# Tuning an antibody Fv against a GIY-YIG protein

A lysine, the second of an adjacent pair in a surface loop, marks the site addressed here on a bacterial GIY-YIG domain-containing protein. The binder was an antibody Fv, with heavy (HC) and light (LC) variable domains, each numbered sequentially. All structures and binding outcomes were predicted by computation, and none was measured.

Target sequence: MFYVYILKSKKDGLCYIGSTNDLKNRFKEHNNGSVFSTKARRPFELIYYEAYKSDHDARKREKNLKLRSKAFAQLKQRIYESLQ

Starting Fv: VH: EVKLHQSGAELVNPGASVKISCKAPGYTIKKFIIEWVKQRPGHGLEWIGEIDPKSGKTNYNEKFKDKATFTADTSSNTAYMQLSSLTSDDSAVYYCAKGGFSYWGQGTTVTVSS VL: DIELTQSPSSMYASLGERVTITCKASQDVDKYINWFQQKPGKSPKTLIYHANNLGDGVPSRFSGSGSGQDYSLIISSLEFEDMGIYYCLQDYTQPYTFGGGTKLELK

The predicted pose of the binder on its target:
């Protein structure tokens, strides 16, 4: 399975969107400083994920969420409590 | 908008301790790192350290490691900083902040008497 | 520790003037520079976060730029309420450190 996930930084309160085939390990990497682009924003909370059979479908979803499109706005409404 | 509310001004004797509170409205403090900052006239702003209220994990500026102690109580939605062995150098305004320093408390003035 | 050097330390400027305040870091801080305004007797107010993002409710005349070690806060057209002290902060590497401040006075 391939996952699209949203982390929330406890440091700055902002989201990070990514995709991976190993969600547990990737979440640990973000929090242990192994990911250069996010290490200064630690610690993170995993607040949402979706699973896809196709890597292509997951990457397309990740891209659409990152573009701050209508899809991301609709998702934020669905997960309002998780974003708190 | 989330605002941080700090405890009131303190006038204390040298060698004493003081405990400053920082209350977040609602039920949000465990979702954020709380930062603590010192400001003295003529000395600018200094980062004291931070606490993760959910885990209790702390990171201190080495300069303040033996001066400040952070705690938090998630049930009361309040973070605390205790300052020990006070001297005149500890007379300052102390702030708490969150959200990458995007939201600040109103400040707590500590005055150490001579 | 990362040292932040602000320039100038103080300045006078006229209404409508473009104002630029600089912050130089002793090391690359990867755009983890924040800018604050502090008025007398008040707590700091966030203007800019992560080098160039406008804080909530901050007027659009404020902007930030820079990368690596060199950062700037820009006020495109100075207004009366912009008087105060401006600080930069790096939150890239602990201990987090502040610049020495820039006092902005209206002429």
């Amino acid at each position: 399975m391939f996952y699209v996930y949203i982390l929330k930084s406890k440091k700055d309160g902002l989201c990070y969107i990514g995709s991976t085939n190993d969600l547990k390990n990737r979440f640990k990497e973000h929090n242990n400083g192994s990911v250069f682009s996010t290490k200064a924003r630690r610690p993170f909370e995993l607040i949402y994920y979706e699973a896809y059979k196709s890597d292509h479908d997951a990457r397309k979803r990740e891209k659409n969420l990152k573009l701050r499109s209508k899809a991301f706005a609709q998702l934020k409404q669905r997960i309002y409590e998780s974003l708190q | 908008e989330v605002k941080l509310h700090q405890s009131g001004a303190e006038l204390v004797n040298p060698g004493a301790s003081v405990k400053i509170s920082c209350k977040a409205p609602g039920y949000t403090i465990k979702k954020f790192i709380i930062e603590w900052v010192k400001q003295r006239p003529g000395h600018g702003l200094e980062w004291i350290g931070e606490i993760d209220p959910k885990s209790g994990k702390t990171n201190y500026n080495e300069k303040f490691k033996d001066k400040a102690t952070f705690t938090a109580d998630t049930s009361s939605n309040t973070a605390y900083m205790q300052l020990s062995s006070l001297t005149s150098d500890d007379s300052a305004v102390y702030y708490c902040a969150k959200g990458g320093f995007s939201y600040w408390g109103q400040g707590t003035t500590v005055t150490v008497s001579s | 520790d990362i040292e932040l050097t602000q320039s100038p330390s103080s300045m006078y400027a006229s209404l409508g003037e473009r104002v630029t305040i600089t912050c130089k870091a002793s090391q690359d801080v990867d755009k983890y520079i924040n800018w604050f305004q502090q008025k007398p007797g008040k707590s700091p107010k966030t203007l800019i976060y992560h080098a160039n993002n406008l804080g909530d409710g901050v007027p659009s005349r404020f902007s930030g730029s820079g990368s690596g070690q060199d950062y700037s806060l820009i006020i495109s057209s100075l207004e009366f309420e912009d008087m105060g002290i401006y600080y930069c902060l790096q939150d890239y590497t602990q201990p987090y450190t502040f610049g020495g401040g820039t006092k902005l006075e209206l002429k």

In the starting model, that lysine, target K11, met HC I33, E50 and G100 as well as LC Y96. The HC also reached target K10, P43, E45 and Q84, while LC tyrosines lay against target L14, A40 and R41. Each round mutated the template, meaning the best design so far, beginning with this Fv.

## Round 1: HC K31T

HC K31, in CDR-H1, formed a salt bridge with target E45 and rested against target Q84. With K31T, the modelled complex seemed far more loosely bound, and the template was kept. The variant could not be placed reliably on the target. Threonine is short and uncharged, so it probably could neither reach nor pair with the glutamate.

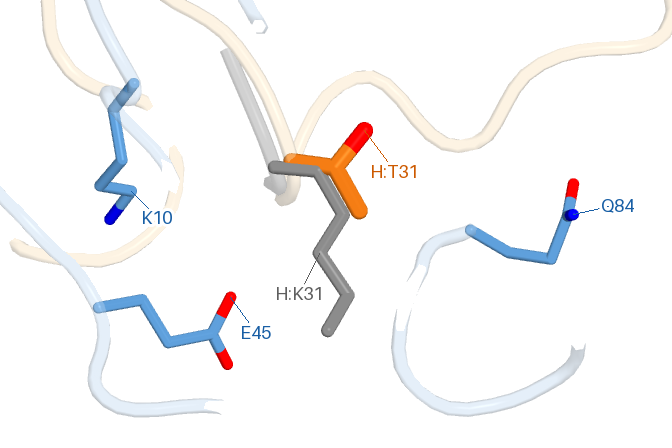
HC K31T overlaid on the template's pose near target K10, E45 and Q84, with the old side chain gray, the new one orange and target residues blue. These views use one predicted model apiece and draw its polar contacts as dashes; a bond that most other predictions lack is treated as absent in the text.

## Round 2: LC Y32D

The ring of LC Y32, in CDR-L1, lay against the helical target residues A40 and R41. Under Y32D, predicted affinity fell sharply, and the mutation was dropped. No dependable binding geometry emerged. An aspartate might pair with arginine, but it lacks the broad face that presumably covered the alanine methyl group and the arginine side chain.

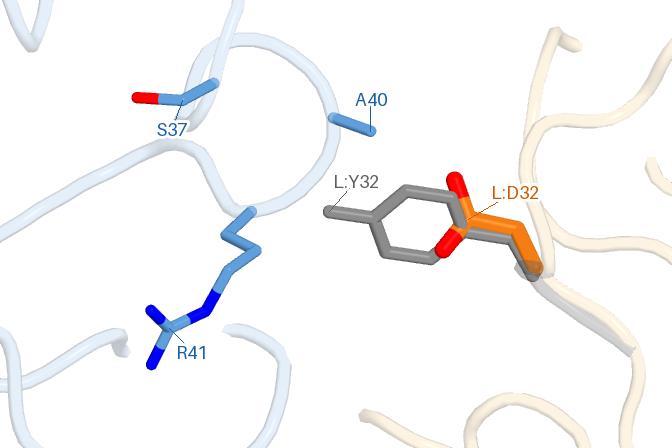
LC Y32D overlaid on the template's pose beside target S37, A40 and R41.

## Round 3: HC I33T + HC D52L + LC Y92R

HC I33 shared a backbone hydrogen bond with target K10 and touched target K10, K11 and P43. HC D52 formed a salt bridge with target K10, and LC Y92 leaned on target A40. Next to the template, this variant was predicted to bind far worse and was discarded. Its placement was uncertain. Losing a charge pair while making hydrophobic contacts more polar could explain this, although no mutation could be singled out.

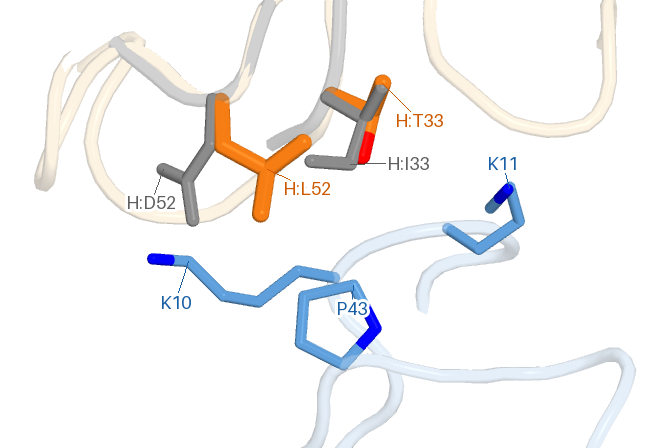
HC I33T + D52L overlaid on the template's pose with target K10, K11 and P43.

## Round 4: LC Y92W

LC Y92, in CDR-L3, contacted only target A40. With Y92W, the predicted complex seemed more tightly bound, and it became the template. The tryptophan retained target A40 and extended to F36 and K39, while LC H50 gained contact with target D12. The larger indole ring probably covered more of the nonpolar surface offered by phenylalanine, alanine and the lysine's hydrocarbon stem.

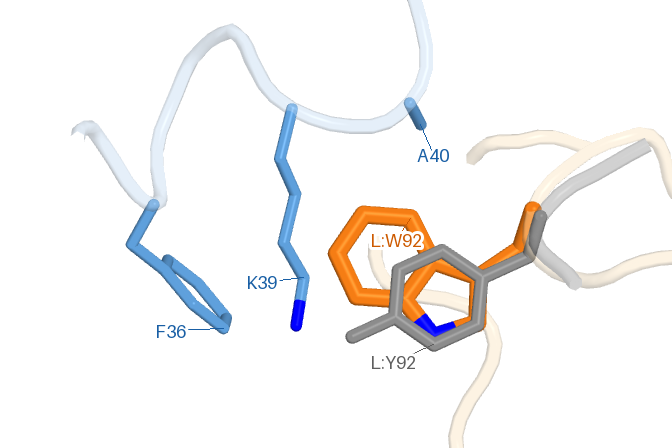
LC Y92W with target F36, K39 and A40.

## Round 5: HC K54I + HC G100S

HC K54, in CDR-H2, only grazed target K10, whereas HC G100, in CDR-H3, made a backbone-to-backbone hydrogen bond with target K11. Under K54I + G100S, computed affinity dropped steeply, so the template stood. Prediction gave no trustworthy arrangement. A branched side chain at 54 or a hydroxyl beside the close backbone pairing might have fitted poorly, but their effects were not separated.

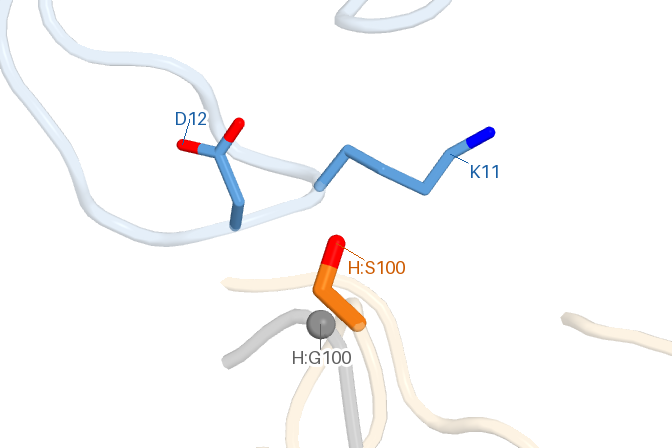
HC G100S overlaid on the template's pose next to target K11 and D12.

## Round 6: HC I33V + HC E50S + HC G100A

All three HC residues met target K11: I33 by side-chain contact, E50 by a salt bridge and G100 through its backbone. I33 also engaged target K10 and P43. Next to the template, the variant was predicted to bind better, and all three mutations were carried forward.

HC V33 kept the backbone bond and its contacts with target K10 and P43, but no longer reached K11. HC S50 made no lasting contact. HC A100 preserved its backbone bond and now nestled against target K11 and D12. Meanwhile, LC D91 engaged target K11 through a salt bridge, a backbone hydrogen bond and close contact. The lysine had apparently changed acidic partners, and this arrangement may have outweighed the loss of LC Y49 from target L14 and LC H50 from target D12.

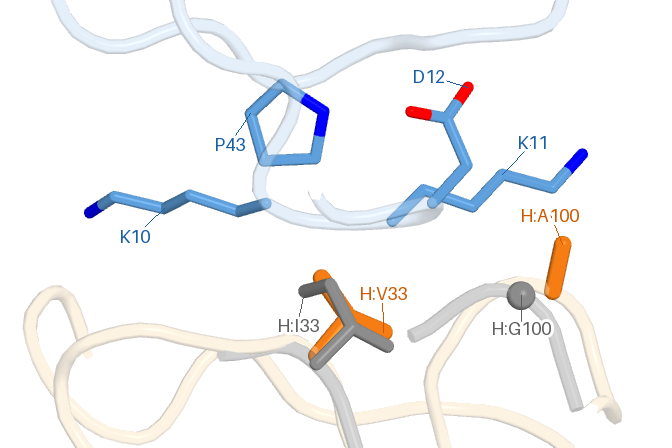
HC I33V + G100A with target K10, K11, D12 and P43.

## Round 7: LC Y32R

LC Y32 still covered target A40 and R41. With Y32R, the modelled complex seemed much more loosely bound, and tyrosine was retained. The variant had no well-defined position on the target. Repulsion from target R41 was possible, but because aspartate had also fared badly, loss of the neutral aromatic ring was the simpler inference.

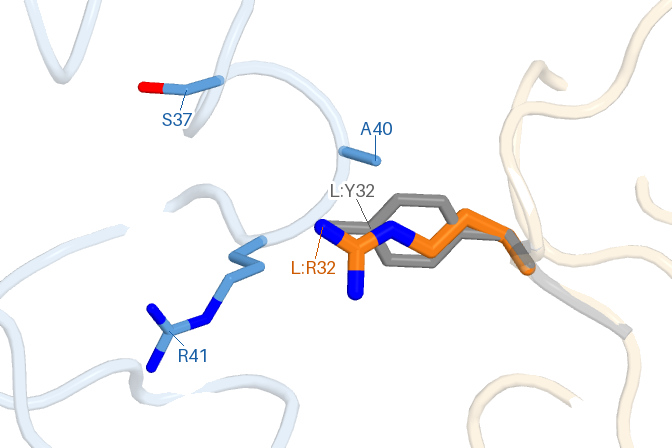
LC Y32R beside target S37, A40 and R41.

## Round 8: HC S50E

HC S50, in CDR-H2, had no persistent partner, and this mutation restored the original glutamate. Under S50E, predicted affinity went down, and serine stayed in the template. The salt bridge to target K11 returned, but that lysine lost its close contacts with HC A100 and LC D91, along with the backbone hydrogen bond from LC D91. In this background, the added charge pair apparently did not repay what it displaced.

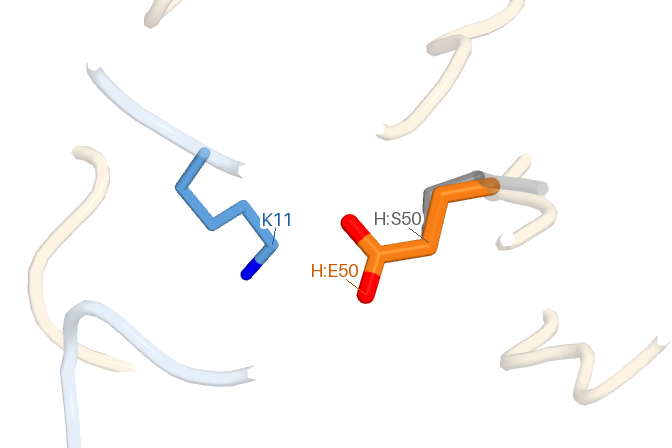
HC S50E with target K11.

## Round 9: HC E35L + LC Y32K + LC D91S

HC E35 had no regular contact with the target, LC Y32 lay on target A40 and R41, and LC D91 held target K11. Next to the template, this variant was expected to bind far worse and was set aside. Its docking could not be resolved. Removing both the aromatic ring and an acidic partner of the lysine was a plausible cause, though the individual costs remained unknown.

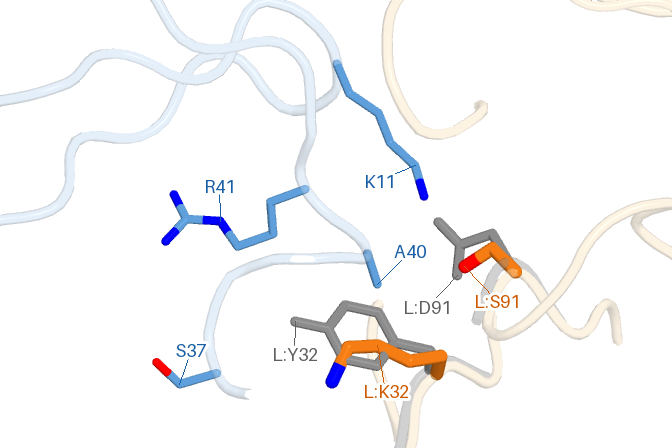
LC Y32K + D91S overlaid on the template's pose with target K11, S37, A40 and R41.

## Round 10: HC K54W

HC K54 brushed target K10 and E45. With K54W, the predicted complex seemed far more loosely bound, leaving the template unchanged. The tryptophan made only glancing contact with target K10. Such sparse contacts did not explain so large an effect, although a bulky hydrophobic group may be poorly suited to this charged edge of the site.

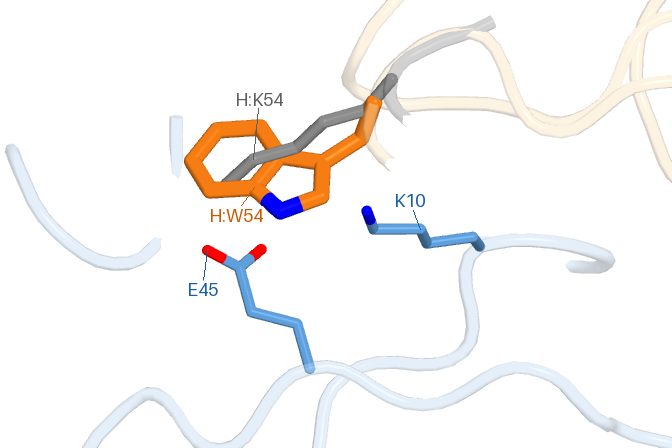
HC K54W near target K10 and E45.

## Round 11: HC D52P + LC Y49F

HC D52 lay against target K10 and formed a salt bridge with it, while the framework residue LC Y49 no longer contacted the target consistently. Under D52P + Y49F, computed affinity declined, and neither mutation was kept. HC P52 merely skimmed target P43, and LC F49 remained unengaged. The lost salt bridge was the likeliest cause, though proline could also have strained CDR-H2.

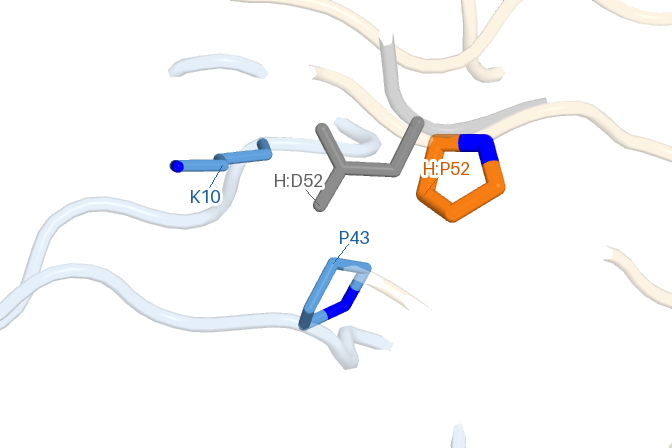
HC D52P near target K10 and P43.

## Round 12: LC D30L + LC Y32F

In CDR-L1, LC D30 lightly touched target F36, and LC Y32 covered target A40 and R41. Next to the template, the variant was predicted to bind worse and was not adopted. Yet LC L30 settled against target F36, LC F32 kept the tyrosine's contacts, and LC H50 regained target D12. The contacts therefore did not account for the decline. The tyrosine hydroxyl may have mattered, but its removal was not tested alone.

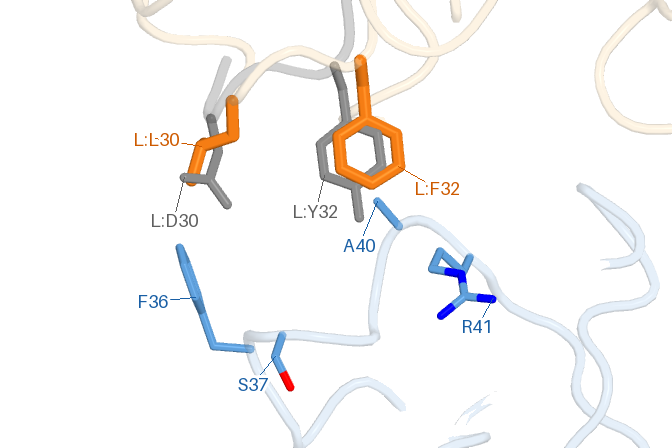
LC D30L + Y32F with target F36, S37, A40 and R41.

## Round 13: HC S102R + LC D30Y

HC S102, in CDR-H3, had no stable contact with the target, and LC D30 still only grazed target F36. With S102R + D30Y, the modelled complex seemed more tightly bound, and the pair entered the template. HC R102 hydrogen-bonded to the backbone of target D12, and LC Y30 rested on target F36. Arginine's reach and tyrosine's aromatic face could each have helped. Since leucine had also reached F36 without an overall gain, that contact alone did not guarantee improvement.

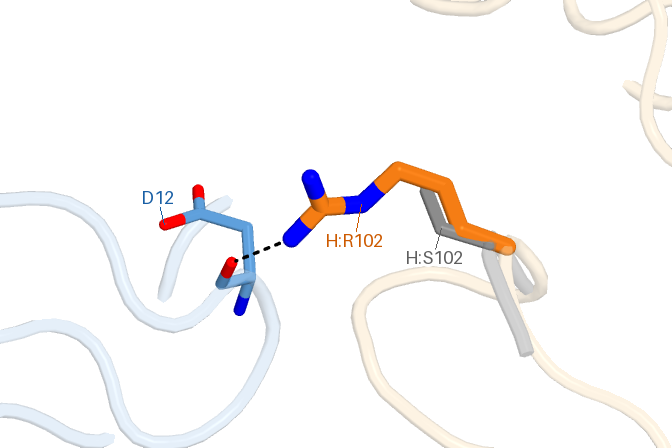
HC S102R with target D12.

## Round 14: HC K31N + HC E35Y + LC D91W

By now HC K31 rested on target Q84, HC E35 just reached target K11, and LC D91 retained its salt bridge and backbone bond to that lysine. Under these mutations, predicted affinity fell heavily, and the template was retained. No credible binding mode was found. Exchanging acids for large aromatics probably crowded target K11 and left its charge uncompensated, while shortening HC K31 may have added to the cost.

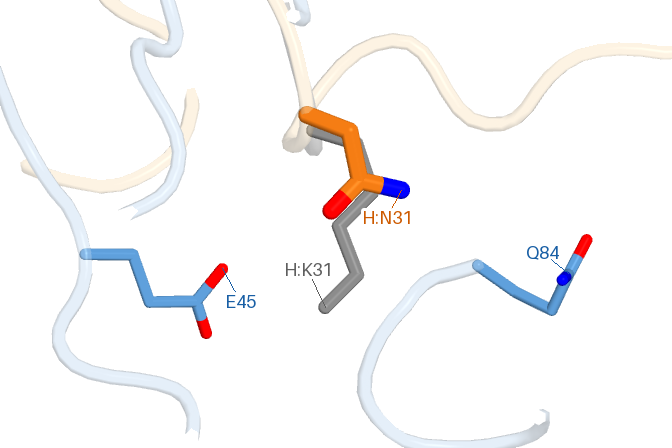
HC K31N overlaid on the template's pose near target E45 and Q84.

## Round 15: HC V33T + HC E35N + HC G99R

HC V33 made its backbone bond to target K10 and touched target K10, K11 and P43. HC E35 bordered target K11, and HC G99 bordered both K11 and D12. Next to the template, this variant was predicted to bind worse and was passed over.

HC T33 kept the backbone bond but lost target K11, HC N35 made no lasting contact, and HC R99 remained marginal. HC F32 gained target G13, but HC A100 lost target D12 and LC Y96 lost its hydrogen bond to target K11. Removing an acid and adding a base nearby may have unsettled the lysine.

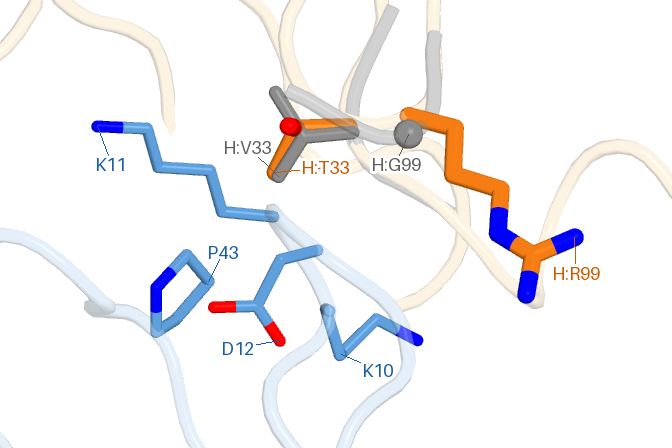
HC V33T + G99R with target K10, K11, D12 and P43.

## Round 16: HC S50E + HC K54G + LC A51S

Neither HC S50 nor LC A51, in CDR-L2, engaged the target consistently, while HC K54 brushed target K10 and E45. With these mutations, the predicted complex seemed more tightly bound, and it became the template.

HC E50 again formed a salt bridge with target K11, with the same losses at HC A100 and LC D91 as in round 8. HC G54 only skirted target K10, and LC S51 had no lasting partner. The contacts did not explain the opposite outcome. Glycine may have eased the CDR-H2 turn or removed repulsion from target K10, but the template had also changed since round 8.

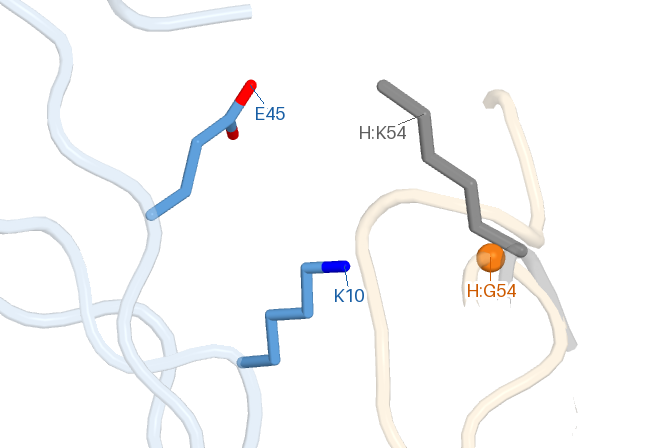
HC K54G near target K10 and E45.

## The resulting design

The round 16 variant was the best overall, predicted to bind far better than the starting Fv and with a confidently modelled interface. It carried HC I33V + K54G + G100A + S102R and LC D30Y + A51S + Y92W.

Final Fv: VH: EVKLHQSGAELVNPGASVKISCKAPGYTIKKFVIEWVKQRPGHGLEWIGEIDPGSGKTNYNEKFKDKATFTADTSSNTAYMQLSSLTSDDSAVYYCAKGAFRYWGQGTTVTVSS VL: DIELTQSPSSMYASLGERVTITCKASQDVYKYINWFQQKPGKSPKTLIYHSNNLGDGVPSRFSGSGSGQDYSLIISSLEFEDMGIYYCLQDWTQPYTFGGGTKLELK

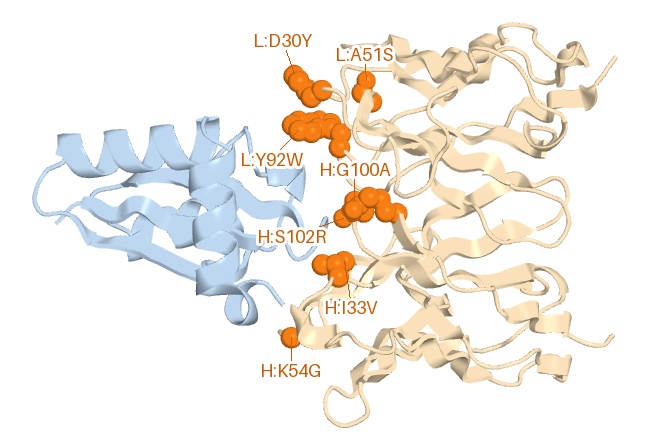
The final complex, with the target pale blue, the binder pale orange and side chains that differ from the start as orange spheres.

## What this target wants from a binder

At the target's K10–K11–D12 loop, the predictions favored backbone pairing supported by acidic side chains. Compact nonpolar residues, HC V33 and A100, bonded to the backbones of K10 and K11. HC D52 paired with K10, LC Y96 hydrogen-bonded to K11, and HC R102 reached the D12 backbone. K11 took an acidic partner at HC 50 or LC 91, with the value of HC E50 depending on its background.

At target F36, K39, A40 and R41, the predictions favored aromatic cover from LC Y30, Y32 and W92. Tryptophan at LC 92 was the only gain isolated by a single mutation.

They disfavored charge at LC 32, tryptophan at HC 54 and shortening HC K31, as well as combinations that removed the acids at HC 35, HC 52 or LC 91. Additional contacts did not always improve predicted binding, so a new one is best weighed against whatever it displaces.